# Designing a minibinder against Alistipes FixH

The target is the FixH protein from Alistipes, or possibly one domain of it. The site combines a largely hydrophobic patch on its β-strands with the neighboring loops.

Target sequence: METWTFIISAAALAVSLYTYFAHDRKLKQQERLINSYQLKQLQEEEQANKKADIRAEISQNTKGPRTLRIWNNGRAVARNIRVEGLDVEGLIVMNDEIFPYEIMNPQDDAELKLYLTIGCPQKLTLKLIWDDESGQDNVTTKVITL

Starting minibinder, 76 residues: HSKFYDFFKRDVEELEREMERVPPSERAYHIKRKAERVLDNIEAHREESEEPEENINMAMEEMVRDLRRLIREAAQ

Backbone model:
């Protein structure tokens, strides 16, 4: 009688200890996953805060010269902005003396006017180059429909 | 001449060549719209520029007249 009581008590204690350590391990594993996710999210935000995002679009007006708008859609300041691909035959670019554009804050823009010949290409491939906190000579390529 | 004058004159000359090549049935589609675009560009440029030399201004007026003639002929 006492032997069976002792065995049952020992088994209950073993189960309790096992259960305790299993739950503790699971909780620590969940905490590590949450912490790693939060750290990853903070790192991604820090990197985004260092990047500008230089974009270009052209006006869709049917009358007169076209307006090429270049703007910073990122979170960081863009510096030393350069544009390549405007030196094509049949295109006269006005206001291009603003380049290299020294400083473009987030959501700021600059505009150029483009006069098109009847024989100009239907598309321009522009290469937009800038410096920001994330690095120098960042590049994006944009195809503009004329 | 200025680069704008040379630019526009090249366009007018190309349109006149196209008028001779393109069959009358296709002229409105190919020529009228292009001529209107060149005319709009000339007028926009003249509004933004300071007054040019008189001989350049007279040459620009001649191109405008030529473009309007091409538009009328292409519409027939």
């Amino acid at each position: 009688m006492e032997t069976w009581t002792f065995i049952i008590s020992a088994a209950a204690l073993a189960v309790s200890l096992y259960t305790y350590f299993a739950h503790d391990r699971k909780l620590k594993q969940q905490e590590r996953l949450i912490n790693s996710y939060q750290l990853k999210q903070l790192q991604e935000e820090e990197q985004a805060n260092k990047k500008a995002d230089i974009r270009a679009e052209i006006s869709q007006n049917t009358k007169g010269p076209r307006t090429l708008r270049i703007w910073n859609n990122g979170r960081a300041v863009a510096r030393n902005i350069r544009v390549e691909g405007l030196d094509v035959e049949g295109l006269i670019v006005m206001n291009d003396e603003i380049f290299p554009y020294e400083i473009m804050n987030p959501q700021d823009d600059a505009e150029l006017k483009l006069y098109l010949t009847i024989g100009c290409p239907q598309k321009l491939t522009l290469k937009l180059i800038w410096d920001d906190e994330s690095g120098q000579d960042n590049v994006t390529t944009k195809v503009i429909t004329l | 001449h200025s680069k704008f004058y040379d630019f526009f004159k090249r366009d007018v000359e190309e349109l006149e060549r196209e008028m001779e090549r393109v069959p009358p049935s296709e002229r409105a589609y190919h020529i009228k719209r292009k001529a209107e675009r060149v005319l709009d560009n000339i007028e926009a440029h003249r509004e933004e520029s300071e007054e040019p030399e008189e001989n350049i201004n007279m040459a620009m007026e001649e191109m405008v007249r030529d473009l309007r003639r091409l538009i009328r002929e292409a519409a027939q």

Binder helix 1 lays Phe4, Phe7 and Phe8 over the target's strand residues Ile92, Met94 and Tyr115, then continues past target loop residues Thr117 and Ile118. Helix 2 also meets Tyr115 and Ile118, and reaches the target's Lys63, Pro65, Lys113 and Leu116.

All structures and outcomes here come from computer prediction, and none from measurement. Each mutant is made from, and compared with, the working design, meaning the best binder so far.

## Mutant 1

Binder Phe4, on helix 1, rests against target Ile92, Met94 and Tyr115. Is predicted binding up, down or flat after Phe4Tyr?

Result: Down. The binder no longer docks reliably, so its new contacts are unknown. Tyrosine adds only a hydroxyl, which suggests that this patch lacks the room or a hydrogen-bond partner for it.

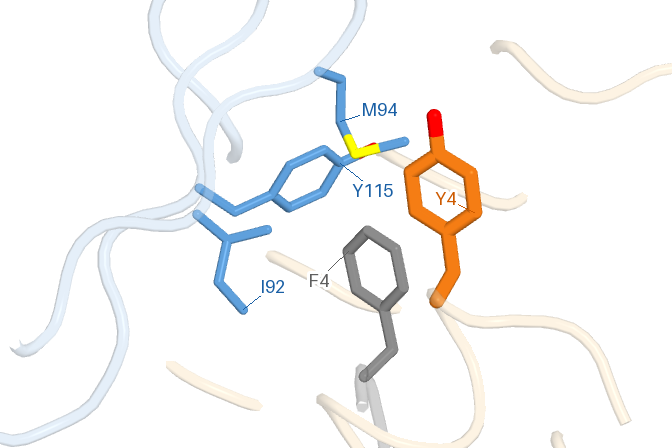
Phe4Tyr beside target Ile92, Met94 and Tyr115, with the old side chain gray, the new one orange and target residues blue. Dashes in these pictures mark polar contacts in a single prediction; only those that persist from model to model count as bonds in the text.

## Mutant 2

Binder Lys32 and Arg37, on helix 2, make no lasting contact, while Phe4 covers the target's strand patch. What consequence does Phe4Tyr/Lys32Leu/Arg37Asn have for binding?

Result: Predicted binding becomes weaker, and the binder's placement is uncertain. Phe4Tyr was unfavorable alone and could account for this, so little can be concluded about the other two mutations.

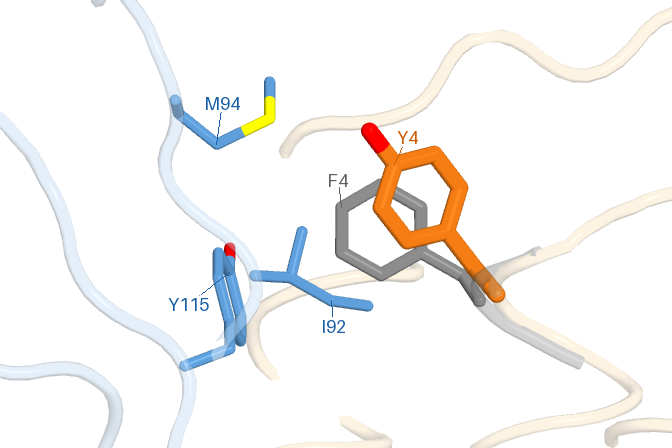
Phe4Tyr near target Ile92, Met94 and Tyr115, with the mutant laid onto the working design's pose.

## Mutant 3

Binder Glu48, on helix 2, forms a salt bridge with target Lys113 and a hydrogen bond to Tyr115. Does Glu48Phe make the binder less effective?

Result: Yes, it is predicted to be less effective. No dependable complex emerges. Phenylalanine can make neither polar interaction, and its bulky ring may also fit poorly at this edge of the site.

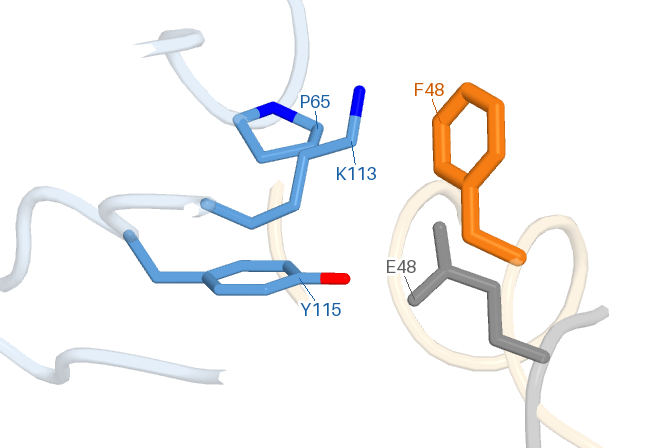
Glu48Phe with target Pro65, Lys113 and Tyr115.

## Mutant 4

On binder helix 1, Phe7 touches target Ile92, Tyr115 and Thr117, Phe8 touches Tyr115, and Glu14 grazes Ile118. Is Phe7Met/Phe8Ile/Glu14Arg an upgrade over the working design?

Result: No, it is a predicted downgrade, with no well-defined binding position. A β-branched isoleucine may substitute poorly for the ring against target Tyr115, but the three mutations cannot be separated.

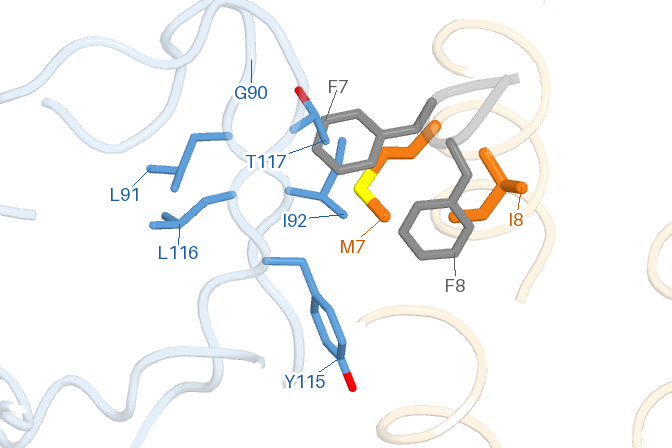
Phe7Met/Phe8Ile with the target surface around Ile92, Tyr115 and Thr117.

## Mutant 5

Binder Glu14 brushes target Ile118, and Lys34 on helix 2 leans against it. Binder Asn41, also on helix 2, touches target Tyr115 and hydrogen-bonds to the Leu116 backbone. Is Glu14Ile/Lys34Ile/Asn41Ser a help, a hindrance or neither?

Result: A hindrance to predicted binding. The docking becomes uncertain. Serine may be too short to reach the target backbone as asparagine does, though either isoleucine could also contribute.

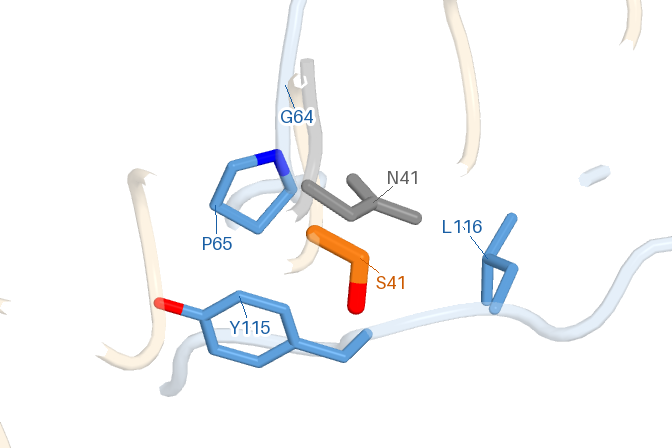
Asn41Ser near target Gly64, Pro65, Tyr115 and Leu116, with the mutant superimposed on the working design's pose.

## Mutant 6

Binder Lys3, near the start of helix 1, only skims target Ile92. Does Lys3Gln send predicted binding up, send it down or leave it flat?

Result: Down. The modelled binder finds no reliable position on the target. So faint an original contact does not explain the loss.

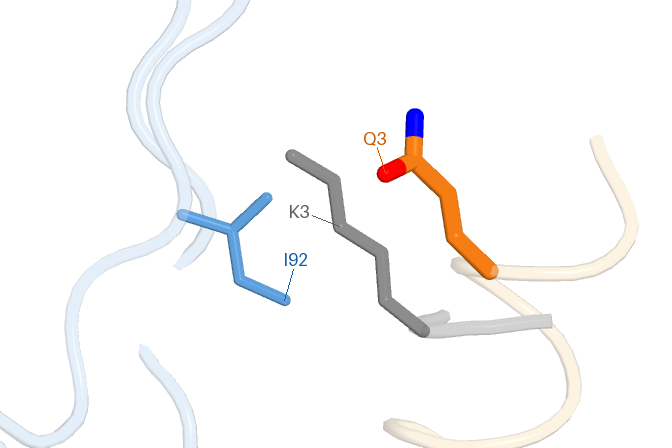
Lys3Gln beside target Ile92.

## Mutant 7

Binder Phe7 lies against target Ile92, Tyr115 and Thr117, Glu14 grazes Ile118, and Ala44 on helix 2 sits against Pro65. What does Phe7Lys/Glu14Asp/Ala44Asp do to binding?

Result: Computed binding becomes weaker, and the starting sequence remains the working design. The complex is too uncertain to read. Placing charges against nonpolar surface at binder positions 7 and 44 is a plausible cost, although neither is tested alone.

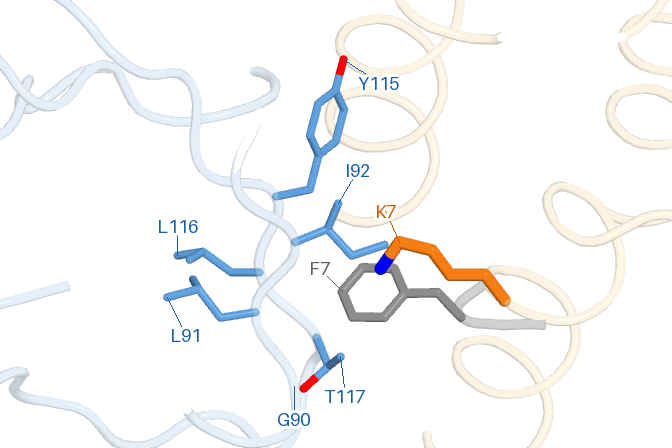
Phe7Lys near target Ile92, Tyr115 and Thr117, with the mutant overlaid on the working design's pose.

## Mutant 8

Binder Arg33 sits in helix 2 and has no persistent contact with the target. Does Arg33Pro render the binder less effective?

Result: No, it is predicted to be more effective, and this mutant becomes the working design. Pro33 makes no steady contact either, but helix 1 gains some: binder Lys3 settles against target Ile92, Phe7 reaches Leu91, and Asp11 hydrogen-bonds to the Ile118 backbone. Proline restricts the backbone and often bends or breaks a helix, so it may act indirectly by adjusting how the helices sit.

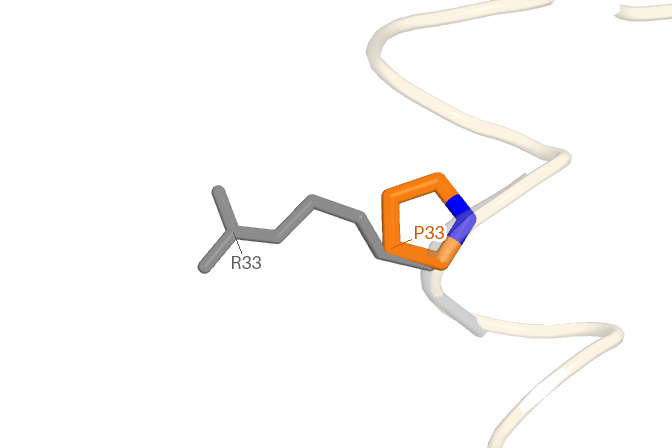
Arg33Pro, with no target residue close enough to be drawn.

## Mutant 9

In the working design, binder Arg37 hydrogen-bonds to the backbone of target Thr117 but lies near Arg66, another positive charge. Further along helix 2, Asp40 touches target Lys63 and His45 touches Tyr115. Is Arg37Asn/Asp40Gly/His45Tyr an upgrade?

Result: Yes, it is a predicted upgrade, and all three mutations carry forward. Asn37 hydrogen-bonds to target Arg66 and to the backbones of Gly64 and Leu116. Gly40 only brushes the target loop from Lys63 to Pro65, while Tyr45 lies against Met94 and Tyr115 and makes a backbone hydrogen bond with the latter. Binder Glu36 now meets target Lys63, though Lys3 and Phe7 give up some packing.

Relief of charge repulsion, room for the loop and broader aromatic contact could each contribute, and none can be credited alone.

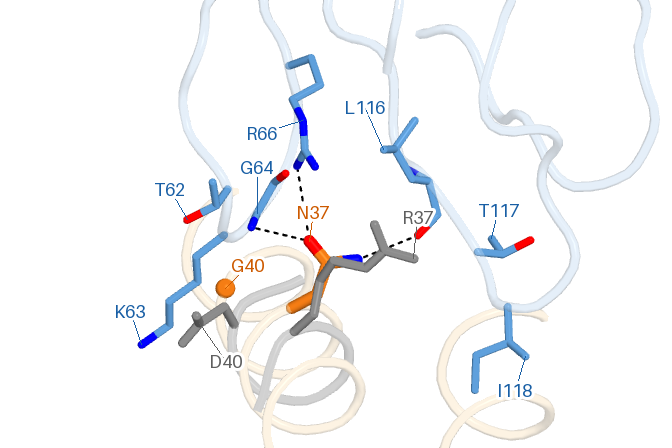
Arg37Asn/Asp40Gly with target residues including Lys63, Gly64, Arg66 and Leu116.

## Mutant 10

Binder Asn37 links target Arg66 and the Gly64 and Leu116 backbones through hydrogen bonds. What is the verdict on Asn37Asp: a help, a hindrance or neither?

Result: A large hindrance to predicted binding. Asp37 forms a salt bridge with target Arg66 and still bonds to Gly64, but the link to Leu116 disappears. Aspartate has nearly the shape of asparagine without its side-chain hydrogen-bond donor, which appears to be worth more here than a matched charge.

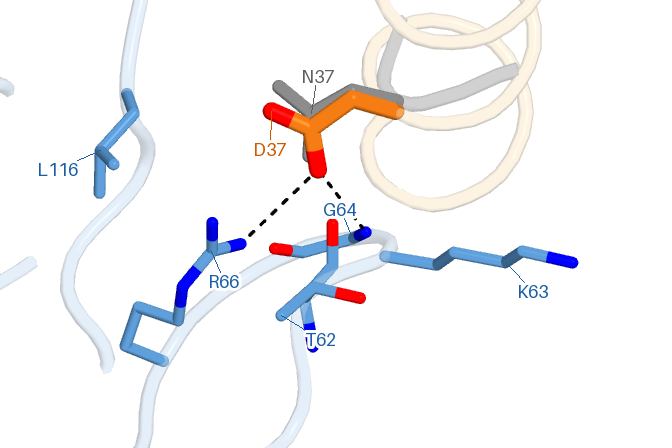
Asn37Asp with target Thr62, Lys63, Gly64, Arg66 and Leu116.

## Mutant 11

Binder Lys3 now has no stable contact. Asp11 touches target Thr117 and Ile118 and bonds to the Ile118 backbone, while Asn41 touches target Gly64 and Tyr115 and bonds to the Leu116 backbone. Is predicted binding up, down or flat after Lys3Gly/Asp11His/Asn41Gly?

Result: Far down, with no trustworthy docked arrangement. Two side chains that grip the target backbone are replaced together, and the glycines may also loosen the helices. The share of each mutation is unknown.

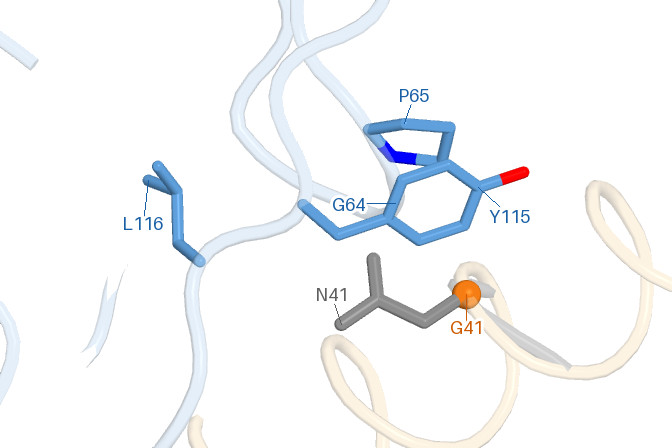
Asn41Gly near target Gly64, Pro65, Tyr115 and Leu116, with the mutant laid onto the working design's pose.

## Mutant 12

Binder Asn37 has polar partners in target Arg66 and the Gly64 and Leu116 backbones. What consequence does Asn37Ile have for binding?

Result: Predicted binding becomes much weaker, and the binder cannot be placed with confidence. Isoleucine's side chain makes no hydrogen bonds and may shield target groups that need them. Together with Asn37Asp, this points to a preference for the amide.

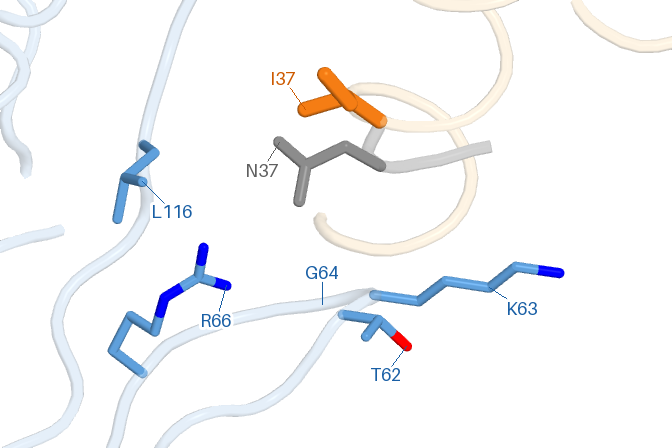
Asn37Ile with target Thr62, Lys63, Gly64, Arg66 and Leu116.

## Mutant 13

Binder Glu36, on helix 2, lies against target Lys63. Does Glu36Gln make the binder less effective?

Result: No, it is predicted to be about equally effective, and the working design keeps Glu36. Gln36 touches Lys63 too, suggesting that this contact depends little on the negative charge.

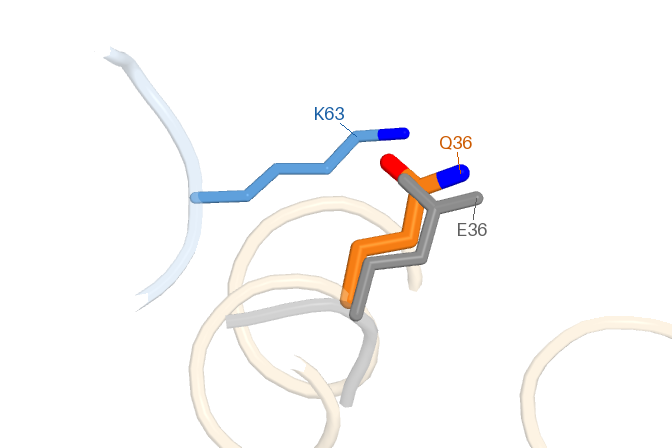
Glu36Gln beside target Lys63.

## Mutant 14

Binder Asn41 nestles against target Gly64 and Tyr115 and hydrogen-bonds to the Leu116 backbone. Is Asn41Leu an upgrade over the working design?

Result: No, it is a large predicted downgrade. Leu41 touches target Gly64, Pro65 and Tyr115 but cannot make the hydrogen bond. Binder Asn37 also loses its bond to target Gly64, Glu14 leaves Ile118, and Glu36 leaves Lys63. Renewed packing by binder Lys3 and Phe7, and a salt bridge from binder Arg10 to target Glu89, do not compensate. Since leucine is similar in size, the missing amide is the likely cause.

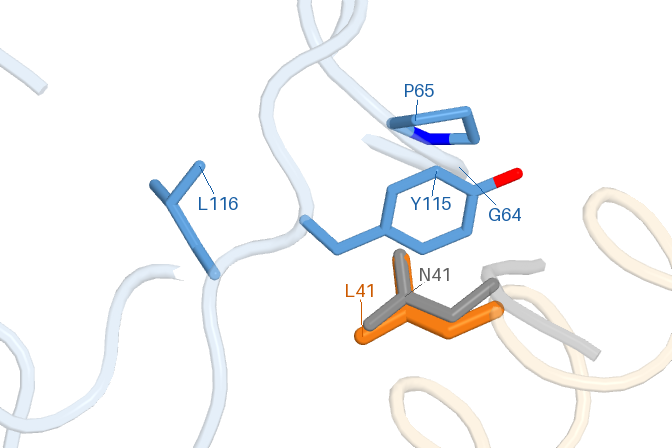
Asn41Leu with target Gly64, Pro65, Tyr115 and Leu116.

## Mutant 15

Binder Asp11, on helix 1, contacts target Thr117 and Ile118 and hydrogen-bonds to the latter's backbone. Would Asp11Gln be a help, a hindrance or neither?

Result: A major hindrance in the prediction, which yields no convincing complex. Glutamine is longer and uncharged, so it probably cannot reproduce the short carboxylate's fit to the target backbone.

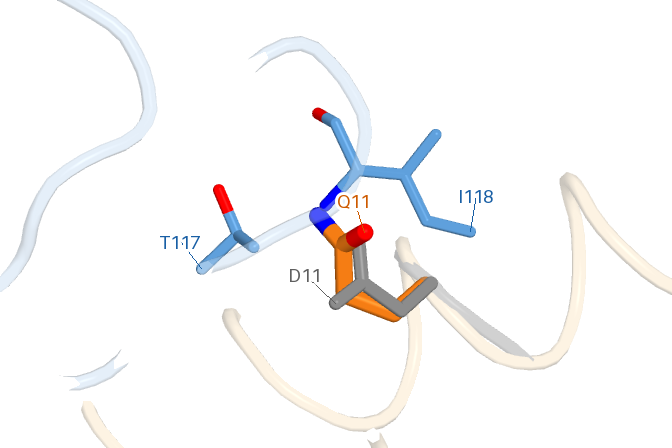
Asp11Gln near target Thr117 and Ile118, with the mutant superimposed on the working design's pose.

## Mutant 16

Binder Lys3 holds no steady contact with the target in the working design. Up, down or flat: where does predicted binding go after Lys3Val?

Result: Essentially flat, so Lys3 stays. Val3 does not engage the target either, and binder Tyr45 loses its contact with target Met94 at little apparent cost. The contacts do not explain why glutamine at position 3 fared worse, though that mutation was made in a different working design.

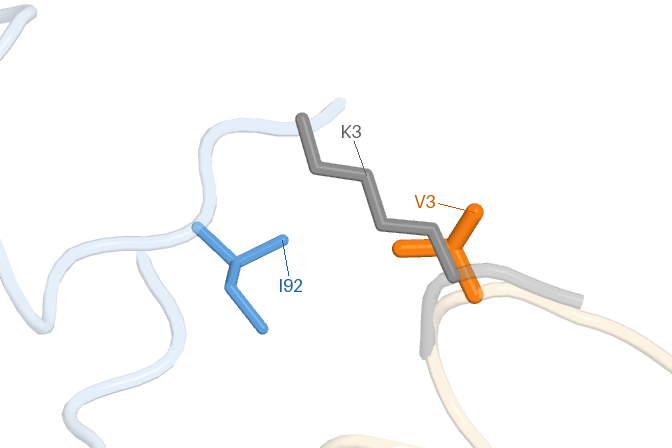
Lys3Val beside target Ile92.

## Mutant 17

Binder Phe7 now rests against target Ile92 and Thr117. What consequence does Phe7Ala have for binding?

Result: Predicted binding becomes stronger, and the mutation is kept. Ala7 only grazes those two residues. Binder Lys3 regains its contact with target Ile92, while Glu48 loses its salt bridge to target Lys113. Removing the ring may let helix 1 seat more comfortably. The earlier losses with methionine and lysine here involved other mutations, so they never showed that the ring was needed.

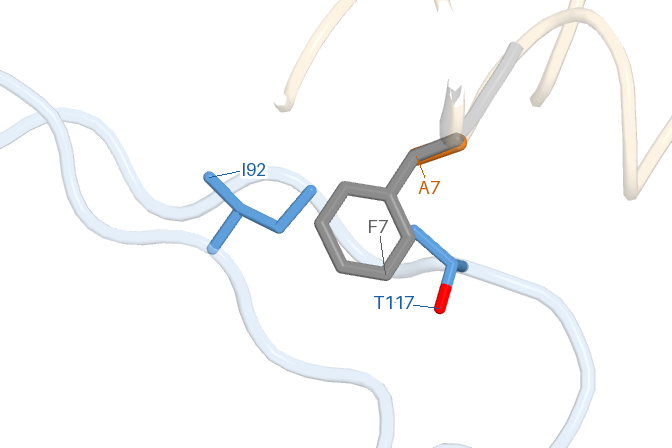
Phe7Ala with target Ile92 and Thr117.

## What the target wants from a binder

The best design overall is mutant 17, which carries Phe7Ala/Arg33Pro/Arg37Asn/Asp40Gly/His45Tyr. It is predicted to bind far better than the starting design, with a confidently modelled interface.

Final sequence: HSKFYDAFKRDVEELEREMERVPPSERAYHIKPKAENVLGNIEAYREESEEPEENINMAMEEMVRDLRRLIREAAQ

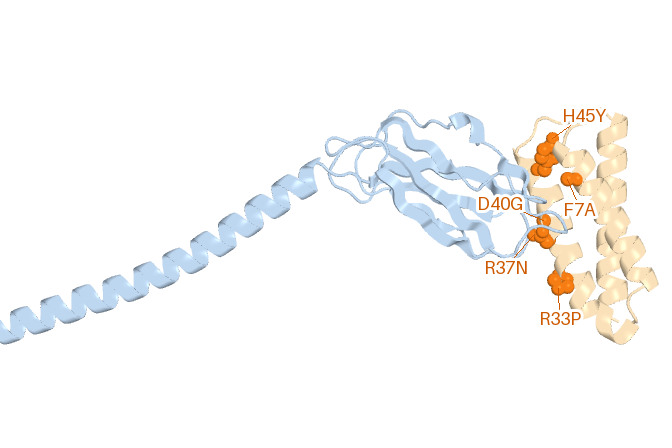
The whole final complex, with the target pale blue, the binder pale orange and side chains that differ from the start shown as orange spheres.

The predictions most clearly favor short polar side chains that hydrogen-bond to the target's backbone: binder Asp11 to Ile118, Asn37 to Gly64 and Leu116, and Asn41 to Leu116. Every single substitution tried for these residues is very costly, even one that adds a salt bridge.

Beside them, the favored design covers the target's Ile92, Met94 and Tyr115 with aromatic rings from binder Phe4, Phe8 and Tyr45, and sets the small Ala44 against target Pro65. Of these, only position 4 is tested alone, and it prefers phenylalanine to tyrosine. Position 7 does better with alanine than with phenylalanine in the final setting, and Pro33 appears to help indirectly. Gly40 and Tyr45 are supported only as a group with Asn37. Position 36 tolerates glutamine, and position 3 tolerates valine.

The predictions argue against hydrophobic replacements for Asn37 or Asn41, an acid at position 37, glutamine at position 11 and, at least in the starting design, phenylalanine at position 48 or glutamine at position 3. They favor preserving the hydrogen bonds to the target's backbone over adding bulk or charge pairs.